Reading a minibinder interface, substitution by substitution

The target was a predicted CoA-binding protein from Bacillaceae: MVKHNSDQIKKLFTNTKTIAVVGLSDNPNRISYQVSRVMQSAGFKIIPVNPNIESALDEPAYATLYDIPESIEIVNVFRKSIFLKDIARATYNIGCPVLWAQQGVIDEELNCLYNDKLIVIMDTCIKLAYQQIGINRHN

The starting design was an 86-residue minibinder: GYSEAEIEELVMDVRHLMVALLQRRGIDSSFLMRKYGEEIVERMVRRLLSLGEEPDEETLERVADEVLAELAPNHPEIREAYEAAQ

Backbone model:
Amino acid sequence: MVKHNSDQIKKLFTNTKTIAVVGLSDNPNRISYQVSRVMQSAGFKIIPVNPNIESALDEPAYATLYDIPESIEIVNVFRKSIFLKDIARATYNIGCPVLWAQQGVIDEELNCLYNDKLIVIMDTCIKLAYQQIGINRHN
Amino acid sequence: GYSEAEIEELVMDVRHLMVALLQRRGIDSSFLMRKYGEEIVERMVRRLLSLGEEPDEETLERVADEVLAELAPNHPEIREAYEAAQ
Repeated sequence: MVKHNSDQIKKLFTNTKTIAVVGLSDNPNRISYQVSRVMQSAGFKIIPVNPNIESALDEPAYATLYDIPESIEIVNVFRKSIFLKDIARATYNIGCPVLWAQQGVIDEELNCLYNDKLIVIMDTCIKLAYQQIGINRHN
Repeated sequence: GYSEAEIEELVMDVRHLMVALLQRRGIDSSFLMRKYGEEIVERMVRRLLSLGEEPDEETLERVADEVLAELAPNHPEIREAYEAAQ
């Protein structure tokens, strides 16, 4: 499900406290860092998931989604599309209801595989979606 | 040099930027990236790695336009995308 209406997206964000970001870099020049910093400034707790770093955005990093000791409402993905099926499985297995893959991250089979199991958003920037909802609310 | 992980991070930046750039220009990014995306990304990454310094957003956009210009003569759909920006 690549496209969702604004009321659905608003409800998703209203129900979200914590976002696990798979592929979050500790390099401030990377898009994963920049997008996640905006979401953190908006009040979401950001949990970096990246086995190659110790921390990002002043949060400790975990090697896998399974290592996170708290509930997660959105798994946001900045990894190559070939990894997306494994990340979706981990998202479902940890009880997180939403998989949100960034621009250019797509697996055409996921909607069929996870129909009624996960909310799957792909090829969509979470920052831009969040900013659009804020604009709509200020009417 | 760059580690394998750092190269993947750069590939992700490159893909994100090109999709966003095409969308701002009113171009069908899904079609163009499906047909040419691997070649575009490969050329961009090769140029960025050869620079020897960490690229910022302005550098990424410049390299994107250079790659589009390089491919435009032989690929009409890319030529349309490049010329739409001029």

The site was mostly loops, with the target's basic Arg30, Arg79 and Lys80 alongside hydrophobic Ile31 and Phe78 and polar Asn29 and Gln103. The binder approached it with its first helix and a loop. Every structure and outcome here was computed, and none was measured in an experiment. Each variant was made from the baseline, the best design up to that point.

1. Glutamate 54 to aspartate was a predicted improvement on the starting design. In the binder's loop, Glu54 had rested against target Asn29 and formed a salt bridge with Arg30. Asp54 kept the bridge and hydrogen-bonded to Asn27 and Asn29, while the backbone of binder Pro55 gained a hydrogen bond to Arg30. The shorter side chain probably positioned its charge better. This became the baseline.

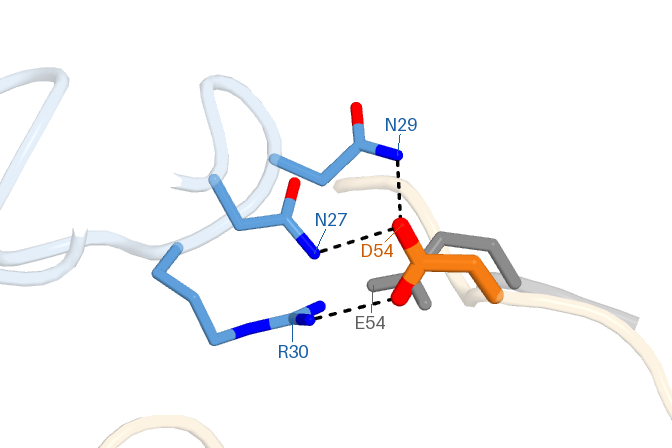
Glutamate 54 to aspartate, with the old side chain gray, the new one orange, and target Asn27, Asn29 and Arg30 blue. Each close-up shows one of several predicted models, with close polar atoms joined by dashes; some don't hold up in repeat predictions, and the text doesn't count them.

2. Swapped into helix 1, alanine 5 to arginine, methionine 12 to isoleucine and alanine 20 to glutamate boosted predicted binding. Arg5 lay against target Asn52, which alanine had only grazed. Ile12 kept methionine's contacts with target Phe78, Arg79 and Lys80, and Glu20 stayed peripheral. No single substitution could be credited, and all three joined Asp54 in the baseline.

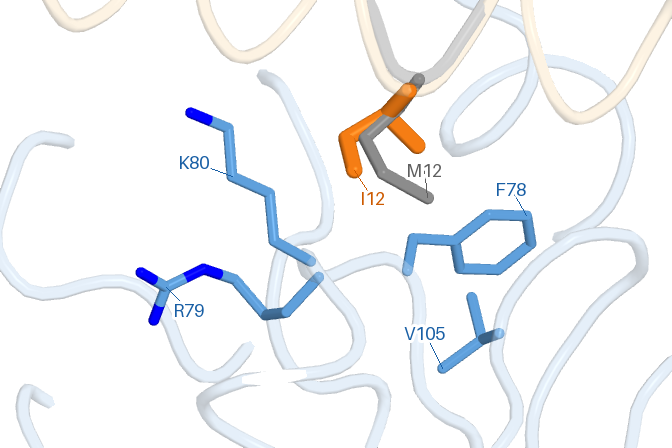
Methionine 12 to isoleucine beside target Phe78, Arg79, Lys80 and Val105.

3. All told, the variant with aspartate 13 to glutamine, aspartate 56 to serine and leucine 60 to isoleucine was predicted to bind far more weakly. On helix 1, Gln13 still hydrogen-bonded to the target's backbone but lacked aspartate's salt bridge with Arg30. That missing charge was a plausible cause, although positions 56 and 60 also lost their faint contacts. The baseline stayed.

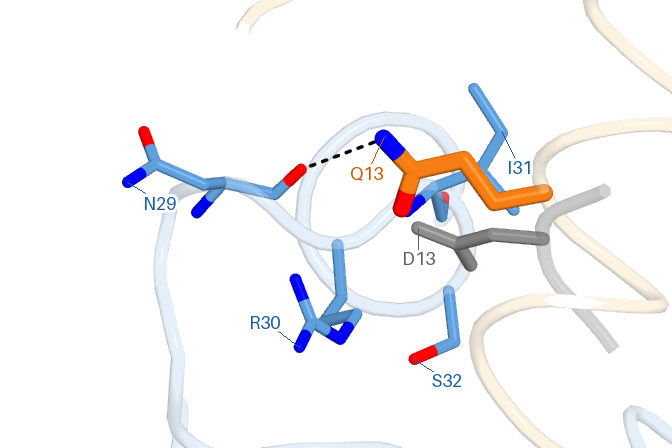
Aspartate 13 to glutamine near target Asn29, Arg30, Ile31 and Ser32.

4. Binding-wise, asparagine 74 to glutamate was essentially unchanged in the prediction and was not kept. Neither side chain on helix 3 steadily touched the target. Binder Ile12 lost its contact with target Lys80, suggesting that this contact was dispensable.

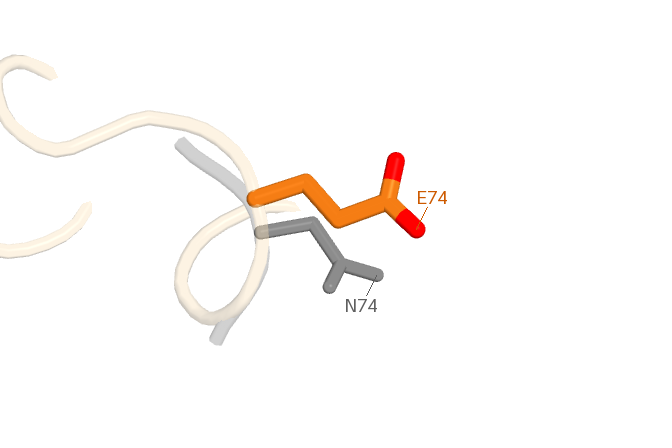
Asparagine 74 to glutamate, with no target residue close enough to draw.

5. Leucine 51 to arginine brought no real predicted change from the baseline, which stood. This helix 2 position was off the interface before and after, so the new positive charge had no steady partner on the target.

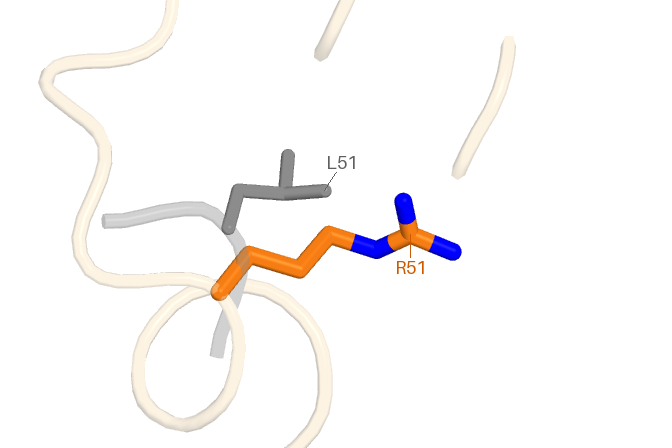
Leucine 51 to arginine, with no target residue in range.

6. Introduced together, leucine 32 to isoleucine, leucine 49 to valine and tyrosine 82 to isoleucine hardly altered predicted binding. These positions in helices 2 and 4 remained clear of the target. Binder Val11 gained contact with target Lys80 as binder Arg5 left Asn52. None of the three was adopted.

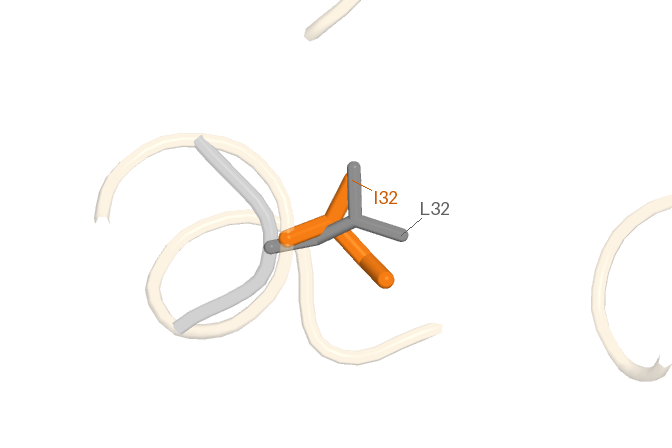
Leucine 32 to isoleucine, with no target residue near enough to show.

7. Overall, the variant with glutamate 57 to aspartate, glutamate 80 to alanine and tyrosine 82 to isoleucine was predicted to bind more weakly and was dropped. Position 57 on helix 3 still only brushed target Gln34, and now Asn29 too, while the helix 4 pair made no steady contact. Binder His16 no longer nestled against target Gln102, but the contacts offered no clear explanation.

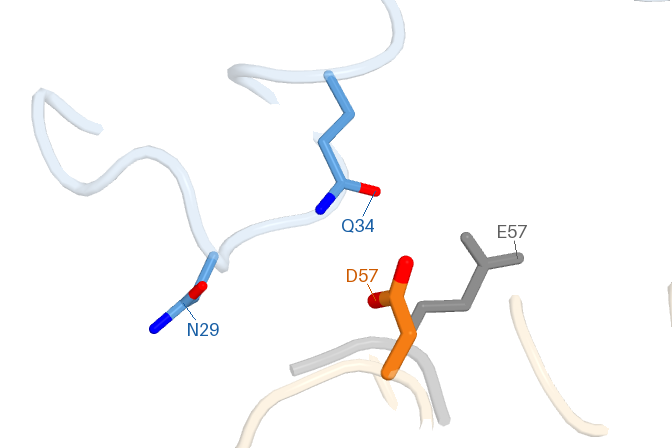
Glutamate 57 to aspartate near target Asn29 and Gln34.

8. For leucine 49 to valine alone, predicted binding was about the same, and the baseline held. Shortening this hydrophobic helix 2 side chain neither made nor broke a target contact.

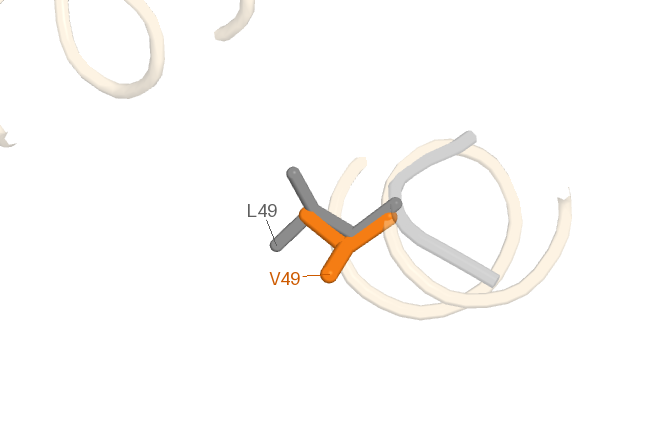
Leucine 49 to valine, with no target residue within drawing distance.

9. Glutamine 23 to methionine, glutamate 57 to aspartate and alanine 81 to glutamate were a predicted regression from the baseline. On helix 1, Met23 could not replace glutamine's hydrogen bond to target Gln103 and merely skimmed Leu128. Asp57 gained a hydrogen bond to target Gln34, and position 81 stayed off the interface. The lost bond may have mattered, but Asp57 had also appeared in variant 7. The set was discarded.

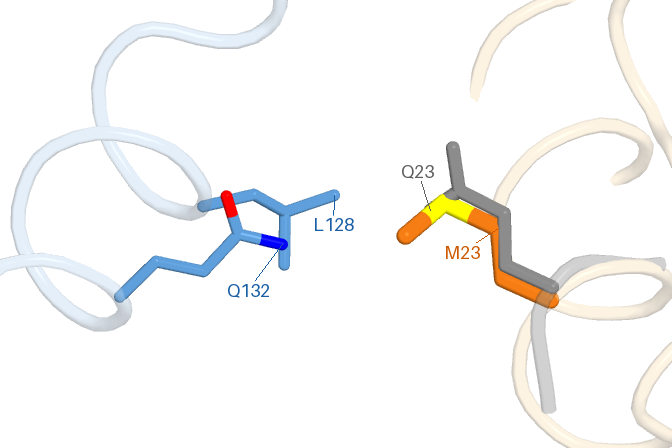
Glutamine 23 to methionine near target Leu128 and Gln132, with the old binder laid onto the new pose.

10. Placed in the baseline, histidine 16 to tyrosine impaired predicted binding and was not retained. From the middle of helix 1, histidine had fitted against target Ile31, Phe78, Gln102, Gln103 and Cys125, hydrogen-bonding to both glutamines. Tyrosine kept only Ile31 and Cys125, and binder Gln23 also lost its bond to Gln103. The larger ring probably could not reproduce histidine's compact polar fit.

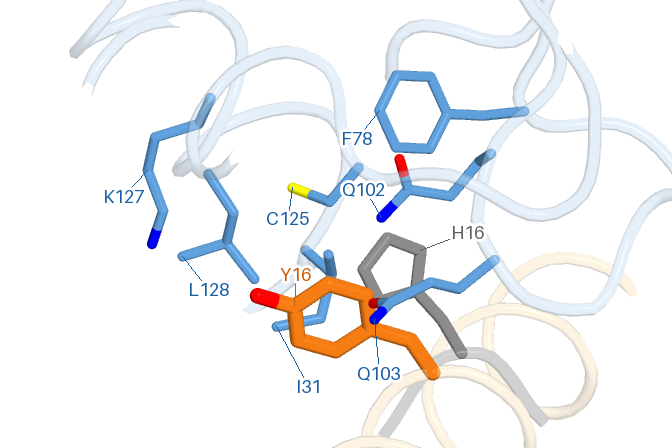
Histidine 16 to tyrosine among target Ile31, Phe78, Gln102, Gln103, Cys125, Lys127 and Leu128.

11. Taken together, arginine 5 to isoleucine, glutamate 8 to tyrosine and glutamine 23 to aspartate gave far weaker predicted binding. Along helix 1, Ile5 scarcely reached target Asn52, Tyr8 lay against Arg79 and Lys80 without glutamate's salt bridge to Arg79, and Asp23 lost the bond to Gln103. The binder shifted, and a new salt bridge from its Glu20 to target Lys127 evidently did not compensate. The baseline remained.

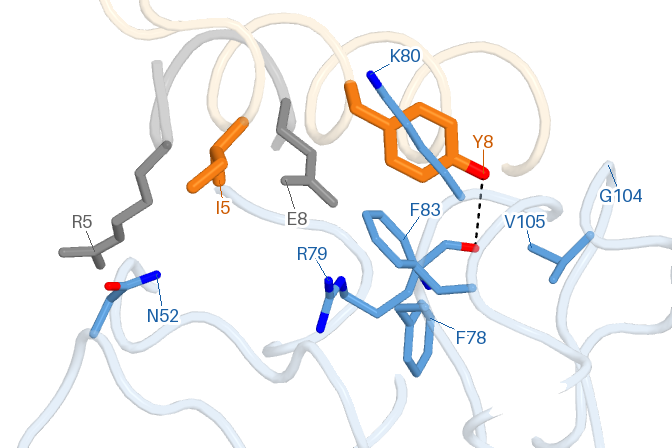
Glutamate 8 to tyrosine and arginine 5 to isoleucine near target Asn52, Phe78, Arg79, Lys80 and Phe83.

12. With arginine 5 to methionine, glutamate 8 to serine and arginine 15 to phenylalanine, predicted binding was impaired. Met5 only grazed target Asn52, and Ser8 kept contact with Lys80 but lost the Arg79 salt bridge. Phe15 touched target Gln103 as well as Gly104, while binder His16 let go of Gln102. Losing the acid at position 8 was again a possible cause, though not an isolated one. Nothing was carried forward.

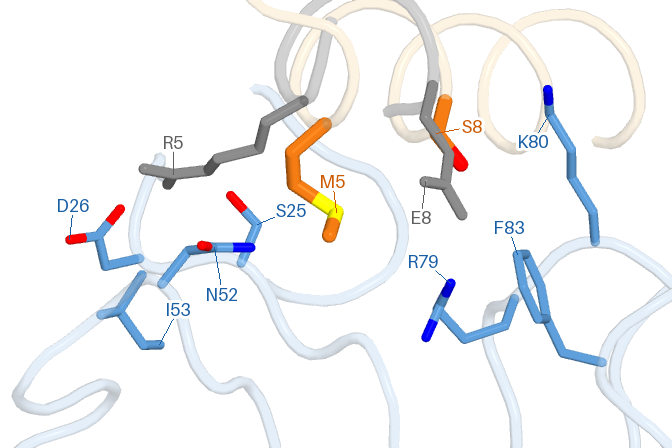
Arginine 5 to methionine and glutamate 8 to serine near target Ser25, Asn52, Arg79 and Lys80.

13. Aspartate 54 to glutamine was a predicted step down from the baseline and was set aside. The neutral, longer side chain gave up the salt bridge with target Arg30 and the hydrogen bonds to Asn27 and Asn29. Alongside variant 1, this suggested that the loop position needed both negative charge and short reach.

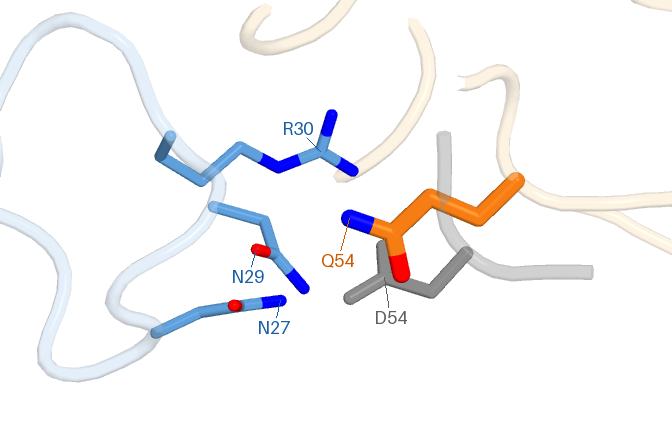
Aspartate 54 to glutamine beside target Asn27, Asn29 and Arg30.

14. Swapped in together, leucine 10 to tyrosine, aspartate 13 to glutamate and leucine 60 to glutamine sharply reduced predicted binding. The leucines had lightly touched target Arg30 and Ile31, and Asp13 had engaged both. The variant could not be placed reliably on the target, so its contacts were unknown. Keeping an acid at position 13 was not enough in this combination, and the baseline stood.

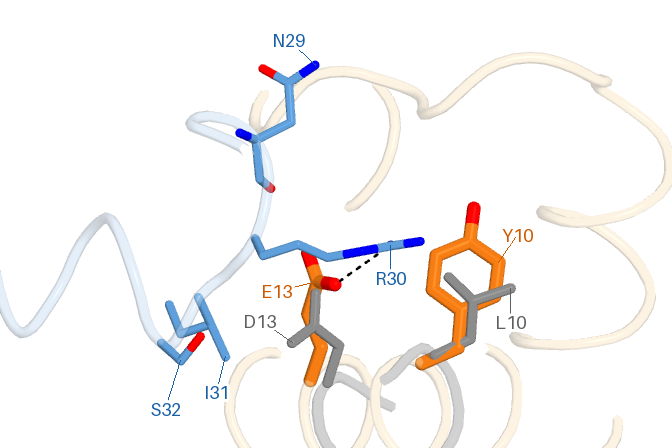
Aspartate 13 to glutamate and leucine 10 to tyrosine, with target Asn29, Arg30, Ile31 and Ser32.

15. In sum, the variant with glutamate 9 to glycine, serine 30 to threonine and aspartate 56 to threonine was expected to bind more weakly and was dropped. Gly9 lost glutamate's hydrogen bond to target Ser25 and most of its contact with Arg30, and glycine may also have loosened helix 1. The threonines only brushed target Asp123 and Asn29, like their predecessors, leaving position 9 the likeliest but unproven cause.

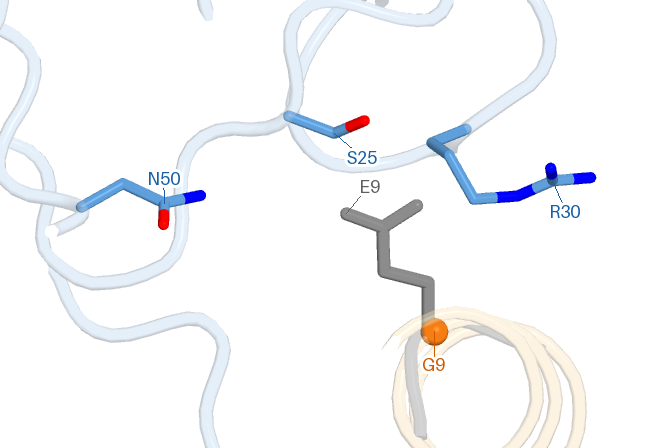
Glutamate 9 to glycine near target Ser25, Arg30 and Asn50.

16. For leucine 32 to isoleucine alone, predicted binding was essentially unchanged, so the baseline was kept. Neither isomer on helix 2 had a steady target contact. Binder Ile12 again slipped off target Lys80 at no evident cost.

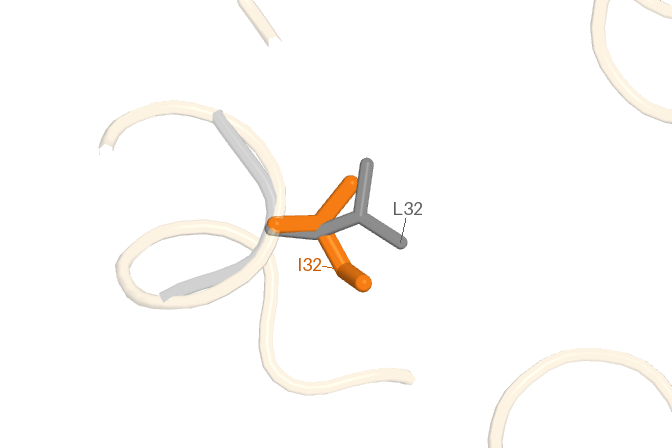
Leucine 32 to isoleucine, with no target residue close enough to include.

17. Arginine 15 to glutamine, histidine 16 to tyrosine and aspartate 54 to glutamate were a large predicted regression and were not kept. Gln15 loosened the contact with target Gly104, and Tyr16 again lacked the bonds to Gln102 and Gln103. Glu54 retained the Arg30 salt bridge but not the asparagine hydrogen bonds. Tyr16 and Glu54 had each fared worse in single comparisons, so their costs may have added up.

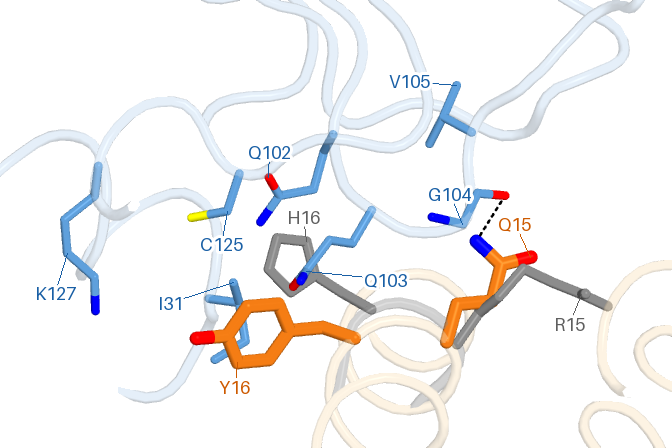
Histidine 16 to tyrosine and arginine 15 to glutamine near target Ile31, Gln102, Gln103, Gly104 and Cys125.

18. Put into helix 1, glutamate 8 to alanine, isoleucine 12 to phenylalanine and aspartate 13 to asparagine greatly impaired predicted binding, and no dependable bound arrangement emerged. The substitutions removed the acids that had paired with target Arg79 and Arg30 and added bulk at the position facing Phe78. Any of these could have contributed. The baseline stayed.

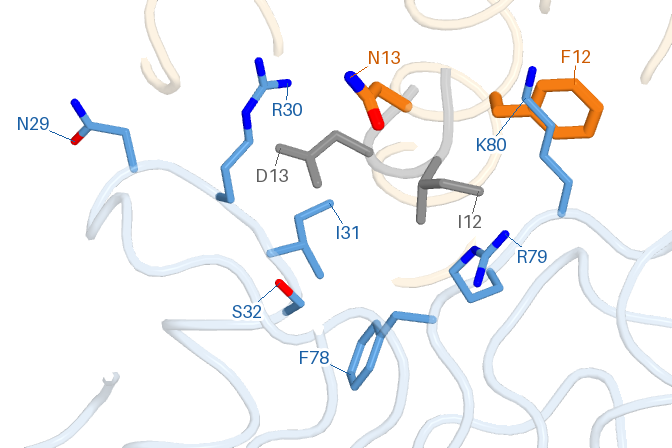
Aspartate 13 to asparagine and isoleucine 12 to phenylalanine, with target Arg30, Ile31, Phe78, Arg79 and Lys80.

The best design was variant 2, carrying Arg5, Ile12, Glu20 and Asp54, with a confidently modelled interface and far better predicted binding than the start: GYSEREIEELVIDVRHLMVELLQRRGIDSSFLMRKYGEEIVERMVRRLLSLGEDPDEETLERVADEVLAELAPNHPEIREAYEAAQ

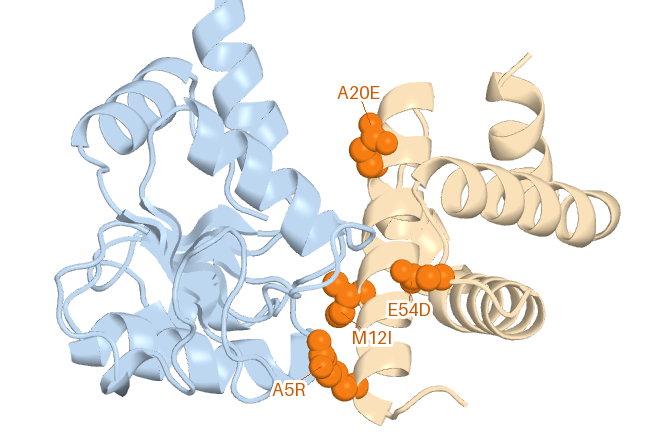
The final complex, with the target pale blue, the binder pale orange, and side chains that differ from the start as orange spheres.

For this target, the predictions favored short acids around Arg30 and a compact polar ring against Gln102 and Gln103. Single substitutions gave the clearest support, for binder Asp54 over glutamate or glutamine and His16 over tyrosine. Combined substitutions also pointed to keeping Asp13 against target Arg30 and Ile31, Glu8 paired with Arg79, and Glu9 and Gln23 as hydrogen-bond partners for Ser25 and Gln103. An aliphatic side chain at binder position 12 covered target Phe78.

Around that core, binder Arg5, Arg15 and Val19 rested on target Asn52, Gly104 and Gln103, and binder Arg34 paired with Glu108, though their individual value was not established. The substitutions tried at binder positions 32, 49, 51 and 74 made little difference. The predictions argued against neutralizing the acids that faced the target's arginines, lengthening Asp54, or trading the first helix's hydrogen-bonding side chains for bulkier or hydrophobic ones.